Engineer: The target is a viral A-type inclusion protein from the Bacteroidota/Chlorobiota group, possibly just one domain: MRLIFLYVFILISCESKVDTHQSNMELLDDVVNIHDELMVKMKDLKSLKNELTQDGVEPDNQLILELDNARSSMMKFMKKFSEDFQFDKYPMDRESYQDIDEKGLSIVNDKLKGQKKIVLEVSELFETSIANAEAAIKN

The starting design is an 80-residue minibinder: DEETEELMLEAHFLAIRVVRLYYYMRENGLENDPEAREEFRRLLAELARLIRALKRRGGFTEEEAEALVRFEAFLAAFLQ

Predicted complex (target, then binder):
């Protein structure tokens, strides 16, 4: 009876660890892919701000403030991500998976979920600020 | 300074891209694929350039700089 419970407990723990690791890999891919898309658009934030400024738009105009906020939010996201994750540690270093326990996997999972929420908010700021600036310029 | 911080963040994410490409190549049997190796070499050269720029600006502690040198050496050995 006790050996059966121990065996079942071990099997349940192994499946939970693998599931959490797979979730971490998916979340990491999501965050990095969104980051890479936003990096491509960073030049649009700068270009649109420069064009508005050349058209005489004041620095305290809402269009300029929104472009600046989008860029600032991207930099803040990147800083927090770099503080939370090291390129030579889990989940970047996949060989460290062998040495990490279930609690450590869960901590990374929570951090990645938080990072995904933040980068999606940054993506929304990019989308809104760019669309508004483009509409103003084309008008 | 703001420019130094921006370079640090770029270097961190570039290191992430290098590590991700490394595991992508290993997982897909692309260790000897010429296009994958060329991209890996390009990213590693770019990272090395950013690290040198940051060292000149004092953007890394001595310990951080040494860790990055060991990391670069490890990845460069993969290209051999």
């Amino acid at each position: 009876m006790r050996l059966i419970f121990l065996y079942v407990f071990i099997l349940i723990s192994c499946e939970s660890k693998v599931d959490t690791h797979q979730s971490n890999m998916e979340l990491l891919d999501d965050v990095v892919n969104i980051h890479d898309e936003l990096m491509v658009k960073m030049k649009d934030l700068k270009s649109l701000k420069n064009e508005l400024t050349q058209d005489g738009v004041e620095p305290d105009n809402q269009l300029i403030l929104e472009l600046d906020n989008a860029r600032s939010s991207m930099m803040k996201f990147m800083k927090k991500f770099s503080e939370d994750f090291q390129f030579d540690k889990y989940p970047m270093d996949r060989e460290s998976y062998q040495d990490i326990d279930e609690k450590g996997l869960s901590i990374v999972n929570d951090k990645l979920k938080g990072q995904k929420k933040i980068v999606l908010e940054v993506s929304e700021l990019f989308e809104t600020s760019i669309a508004n600036a483009e509409a103003a310029i084309k008008n | 300074d703001e420019e130094t911080e921006e370079l640090m963040l770029e270097a961190h994410f570039l290191a992430i891209r290098v590590v991700r490409l490394y595991y992508y190549m290993r997982e897909n049997g692309l260790e000897n694929d010429p296009e994958a190796r060329e991209e890996f070499r390009r990213l590693l050269a770019e990272l090395a350039r950013l690290i040198r720029a940051l060292k000149r600006r004092g953007g890394f502690t001595e310990e951080e700089a040494e860790a990055l040198v060991r990391f670069e050496a490890f990845l460069a050995a993969f290209l051999q």

Where do they meet?

Analyst: The binder lays its first helix across target helices carrying V32, H35, M78 and F81, and along a target loop carrying F87, M92 and D93. The binder's third helix also reaches that loop. All structures here are computer models, and every effect on binding is predicted from them rather than measured.

Engineer: What does Y23S do to the starting binder?

Analyst: It brings a large predicted loss. The tyrosine, on the first helix, hydrogen-bonds to target D93 and lies against D93 and R94. With serine, the complex cannot be modelled reliably, suggesting that this design depends on the ring's support. The start remains the running best.

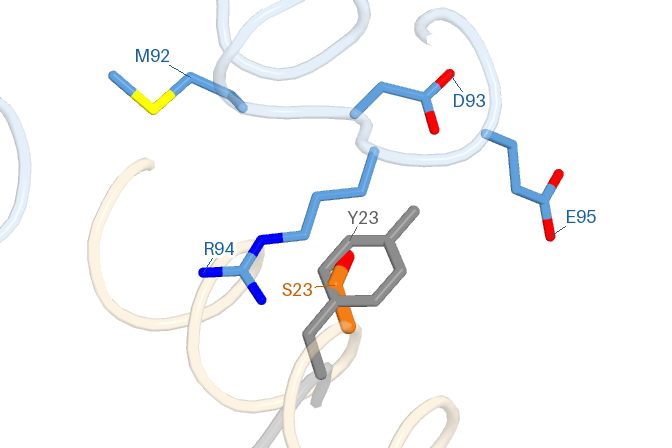
Y23S beside target M92, D93, R94 and E95, with the old side chain gray, the new one orange and target residues blue. Throughout, dashed lines are the polar contacts of just the one model drawn; the discussion ignores those that don't recur across predictions.

Engineer: What about E10Q+I16V+R20M, all on the first helix?

Analyst: Predicted binding is improved, making this the running best. E10 only grazes target M78, whereas Q10 rests against M39. V16 keeps target F87 and M92 but lets go of F81, which binder H12 now touches. M20 trades a salt bridge with target D29 for contact with L28, keeping V32. Methionine plausibly suits that nonpolar patch, but this round cannot apportion the credit.

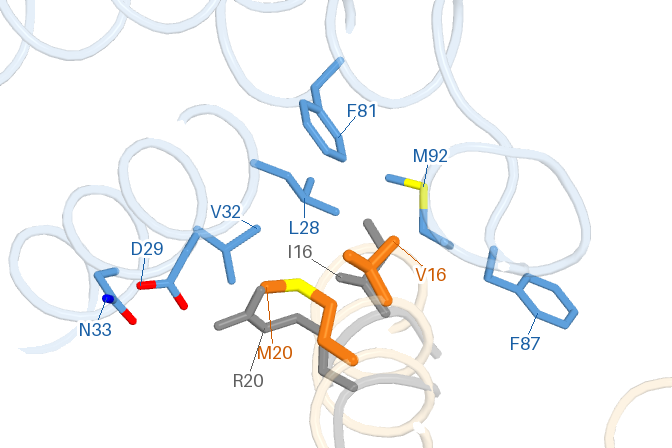
I16V+R20M with target L28, D29, V32, F81, F87 and M92.

Engineer: And H12M+V19I+Y23W?

Analyst: Predicted binding is essentially unchanged, so none is kept. M12 stays against target F81 and S82 but loses histidine's hydrogen bond to the F85 backbone. I19 meets target F87 and M92 as valine does. W23 hydrogen-bonds to the target's M92 backbone instead of D93, while binder F71 loses target F87. Small effects may be cancelling.

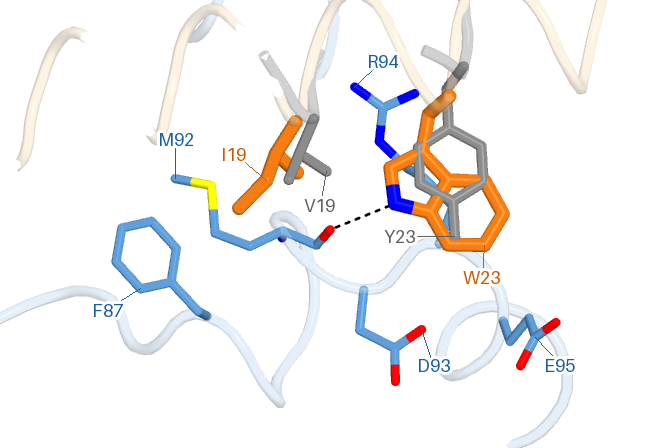
V19I+Y23W near target F87, M92, D93, R94 and E95.

Engineer: How does Y23S+E27I+F71H fare?

Analyst: It is predicted to bind far more weakly and is dropped. It removes the tyrosine ring, E27's salt bridge to target R94, and the third-helix phenylalanine touching target F87. No dependable binding arrangement emerges, and no single substitution can be blamed.

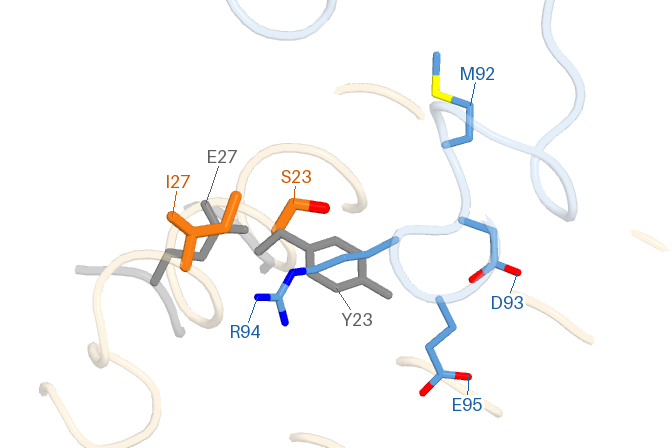
Y23S+E27I alongside target M92, D93, R94 and E95.

Engineer: What happens with Y23R+R26H+E27H?

Analyst: The result is a predicted loss, so the running best stands. R23 makes salt bridges with target D93 and E95, but the histidines give up those from R26 to target E95 and from E27 to target R94. The new charge pairs apparently do not repay the lost ones and the missing ring.

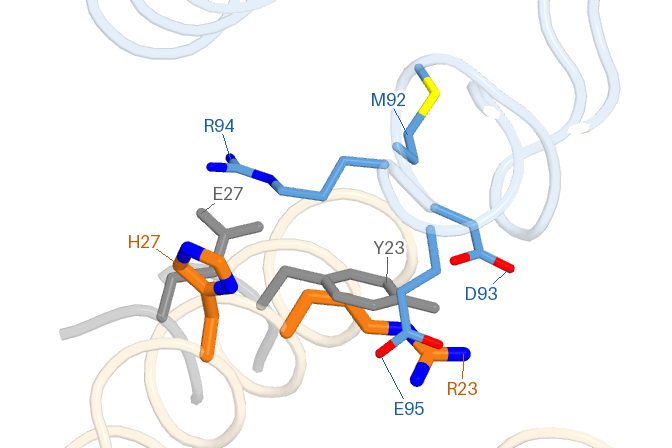
Y23R+E27H facing target M92, D93, R94 and E95.

Engineer: What does F13N do?

Analyst: Predicted binding is sharply reduced, and F13 stays. This first-helix ring nestles among target H35, F77, M78 and F81. Asparagine is probably too small and polar for those largely nonpolar surroundings, and the binder's placement becomes uncertain.

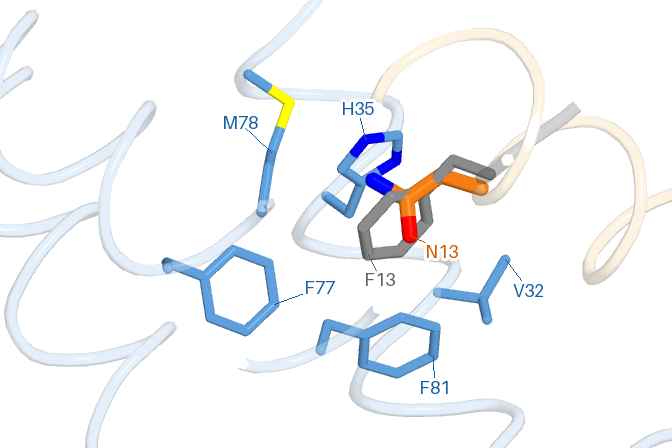
F13N among target V32, H35, F77, M78 and F81.

Engineer: And E27M?

Analyst: That gives a large predicted loss and is discarded. Glutamate lies along target R94 and pairs with its positive charge. Methionine offers length without charge and yields no trustworthy model of the complex, which suggests the salt bridge matters.

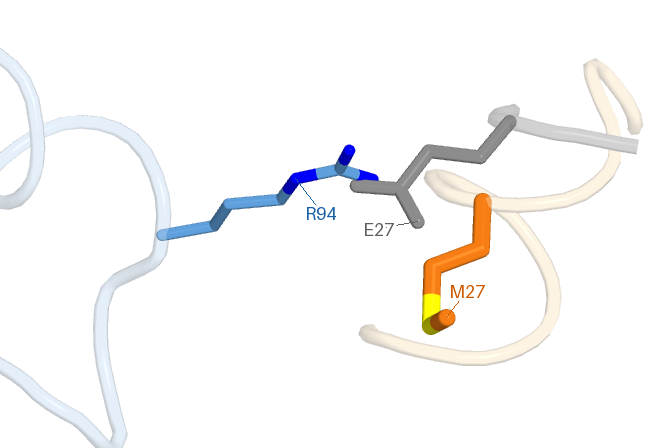
E27M next to target R94.

Engineer: How about F13M?

Analyst: Predicted binding is about the same, so phenylalanine stays. Methionine keeps target H35, M78 and F81, though not F77, and nearby contacts reshuffle, with binder E5 losing its salt bridge to target K79. Nonpolar bulk seems to matter more here than an aromatic ring.

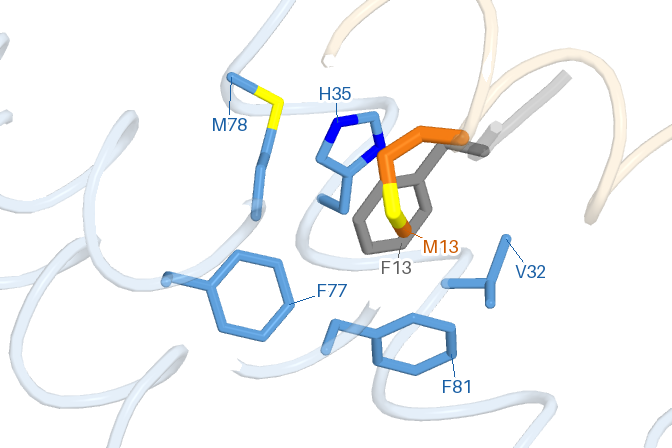
F13M surrounded by target V32, H35, F77, M78 and F81.

Engineer: What does Y23S do on the running best?

Analyst: This design is predicted to bind more tightly and becomes the running best. Serine gives up tyrosine's contact with target M92, keeps a hydrogen bond to D93, and adds others to the backbone of R94 and E95. Binder V19 also gains target D88 and D93. A short hydroxyl side chain may let the loop settle closer.

The same substitution gives a large predicted loss in the starting design, so its effect appears to depend on E10Q+I16V+R20M, although the contacts do not show how.

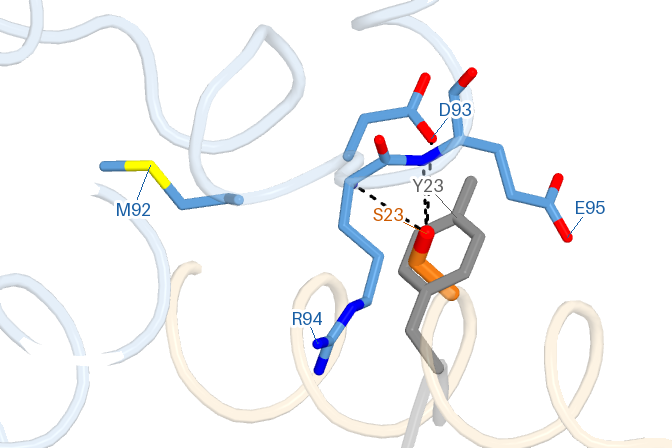
Y23S against target M92, D93, R94 and E95.

Engineer: What if V16I restores the original residue?

Analyst: Predicted binding is reduced, so valine stays. Isoleucine regains target F81, but binder V19 loses target D88, M20 loses target M92, and S23 loses its hydrogen bond to target D93. The extra carbon may hold the loop away, so one added contact is no guarantee of a better fit.

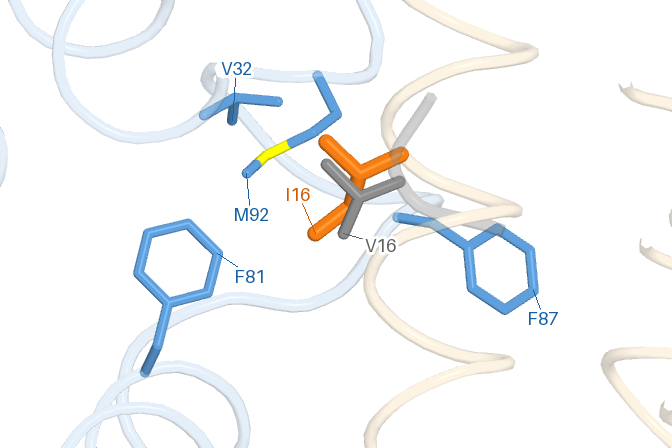
V16I with target V32, F81, F87 and M92.

Engineer: And Q10N?

Analyst: There is no appreciable predicted change, and Q10 is retained. The shorter asparagine only brushes target M39 and M78, so glutamine's firmer contact with M39 seems to contribute little.

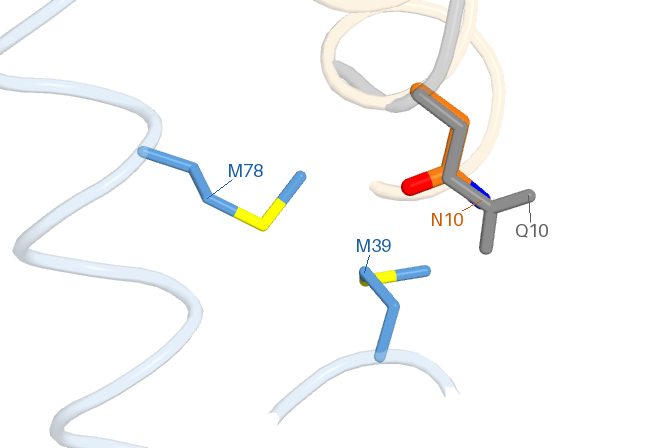
Q10N near target M39 and M78.

Engineer: What comes of S23I?

Analyst: It is predicted to bind much more weakly, so serine remains. Isoleucine touches target M25 and M92 instead of D93, R94 and E95, and binder V19 loses target D88 and D93. Unlike serine, tyrosine, tryptophan or arginine, its side chain cannot hydrogen-bond, which probably suits this polar stretch poorly.

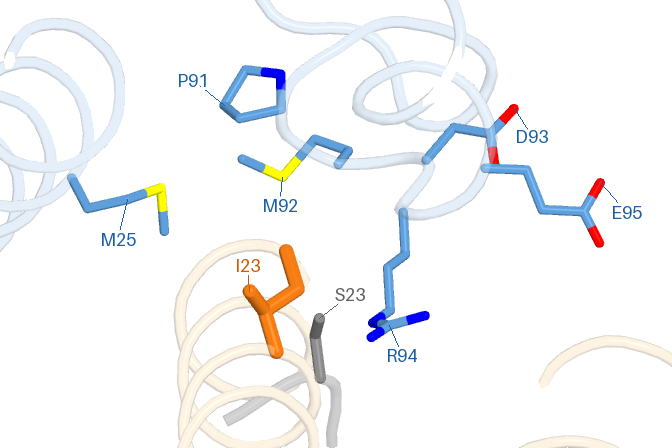
S23I amid target M25, M92, D93, R94 and E95.

Engineer: What about F13Y?

Analyst: A large predicted loss rules it out. Tyrosine hydrogen-bonds to target H35 and D36 but leaves F77, M78 and F81, and binder R17 loses its hydrogen bond to target N33. The hydroxyl seems to draw the ring toward polar partners at the expense of nonpolar burial.

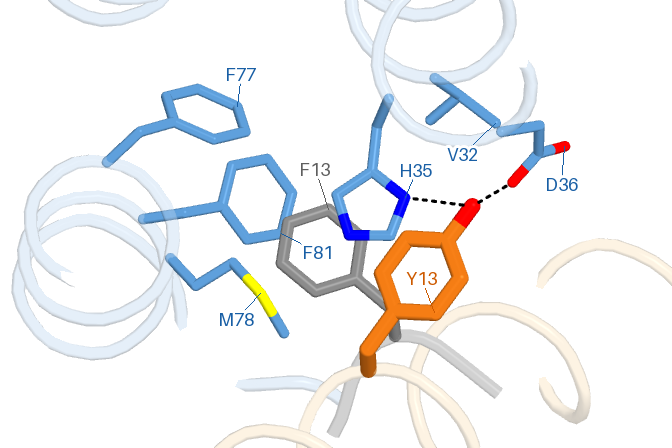
F13Y with target H35, D36, F77, M78 and F81.

Engineer: How does R17T+E27D+R70L turn out?

Analyst: Predicted binding is reduced, and the set is dropped. First-helix R17 lies against target V32, hydrogen-bonds to N33 and forms a salt bridge with D36, whereas threonine merely skims V32. D27 loses target R94 and sits near the like-charged E95. L70, on the third helix, gains contact with target F87. Either lost salt bridge could contribute.

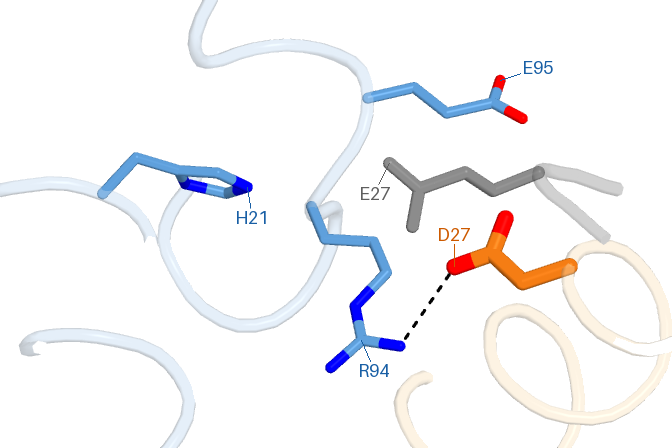
E27D near target H21, R94 and E95.

Engineer: And E6D?

Analyst: Predicted binding is greatly reduced, so E6 stays. Early in the first helix, this glutamate forms a salt bridge with target R71 and leans on M75. Aspartate keeps the charge, yet the complex has no reliable model. Being a carbon shorter and less helix-friendly may explain that.

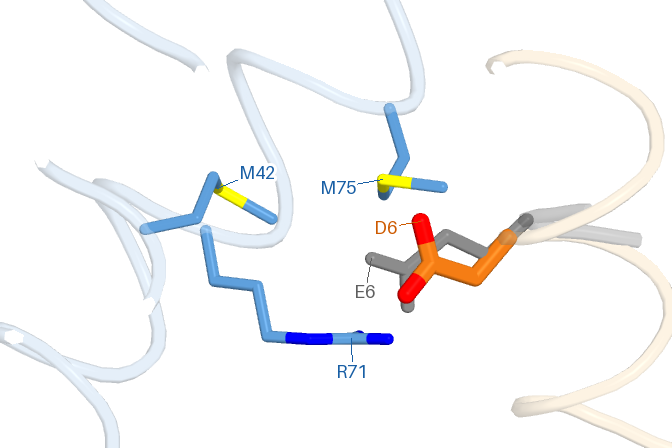
E6D beside target M42, R71 and M75.

Engineer: What does R70H change?

Analyst: Predicted binding holds steady, and it is not adopted. Histidine settles against target F87, which arginine hardly reaches, while binder S23 loses its hydrogen bond to target D93. These may offset each other, or neither may count for much alone.

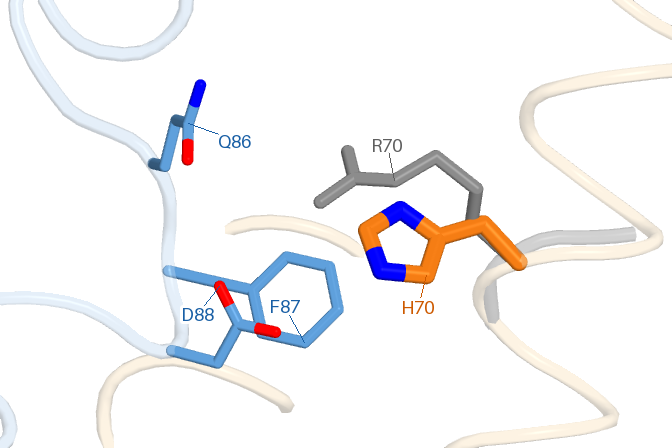
R70H by target Q86, F87 and D88.

Engineer: How about V19T?

Analyst: It gives a predicted gain and becomes the running best. Threonine keeps valine's contacts with target D88, M92 and D93, and replaces simple contact with F87 by a hydrogen bond to its backbone. Binder F74 also gains target D88. A hydroxyl on a side chain of similar shape probably satisfies the loop backbone without crowding it.

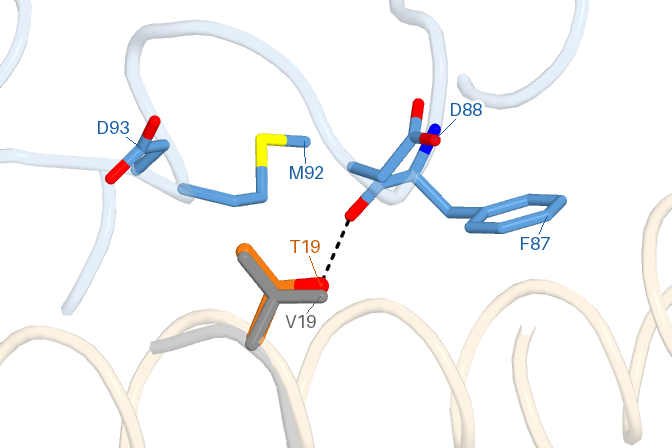
V19T against target F87, D88, M92 and D93.

Engineer: And R17P?

Analyst: That is predicted to bind far more weakly and is set aside. Proline removes arginine's links to target V32, N33 and D36, and tends to disrupt a helix. With no credible bound structure to inspect, the two effects cannot be separated.

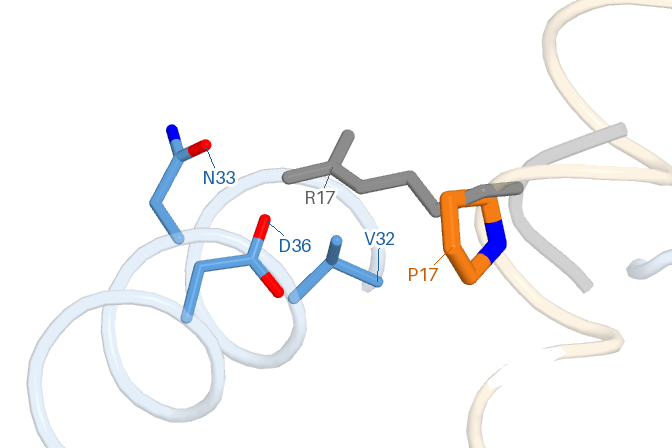
R17P opposite target V32, N33 and D36.

Engineer: What does E27L+F60L+Q80S do?

Analyst: It brings a predicted loss, leaving the running best in place. Leucine 27 still touches target R94 and E95, but the salt bridge and backbone hydrogen bond disappear. Binder S23 also loses target D93, and F74 loses target F87. Positions 60 and 80 lie in binder loops with no consistent target contact, so E27L is the likeliest cause, though it is not isolated.

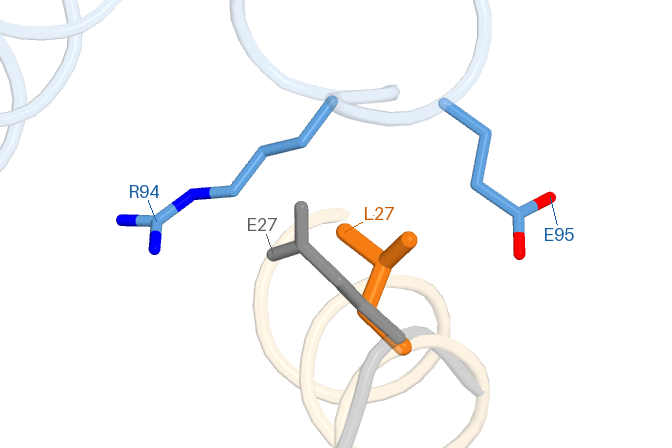
E27L alongside target R94 and E95.

Engineer: Which design is best overall?

Analyst: The one carrying E10Q+I16V+V19T+R20M+Y23S. Its interface is modelled with confidence, and it is predicted to bind far more tightly than the start. Its sequence is: DEETEELMLQAHFLAVRVTMLYSYMRENGLENDPEAREEFRRLLAELARLIRALKRRGGFTEEEAEALVRFEAFLAAFLQ

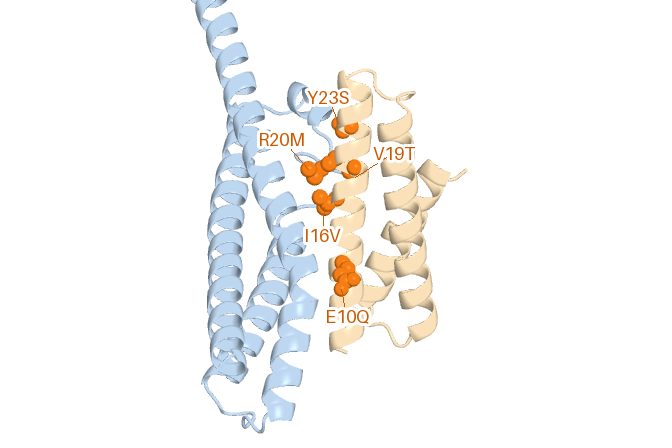
The whole final complex, with the target pale blue, the binder pale orange and side chains that differ from the start as orange spheres.

Engineer: What does this target want from a binder?

Analyst: The predictions favor a helix with a nonpolar core contact and charged anchors toward each end. Binder position 13 needs nonpolar bulk, phenylalanine or methionine, against target M78 and F81. Position 16 prefers valine to isoleucine beside target F87 and M92. M20 covers target L28 and V32, though its own contribution is untested.

Along the target loop, they favor small hydroxyl side chains that reach the backbone: threonine at binder position 19 and serine at 23, the latter only with suitable residues elsewhere. They also favor keeping binder E6 paired with target R71, E27 with target R94, and probably R17 with target D36. Binder positions 10 and 70 appear more forgiving.

The things to avoid are polar groups at 13, isoleucine at 23, proline at 17, a shorter acid at 6, and loss of the glutamate at 27.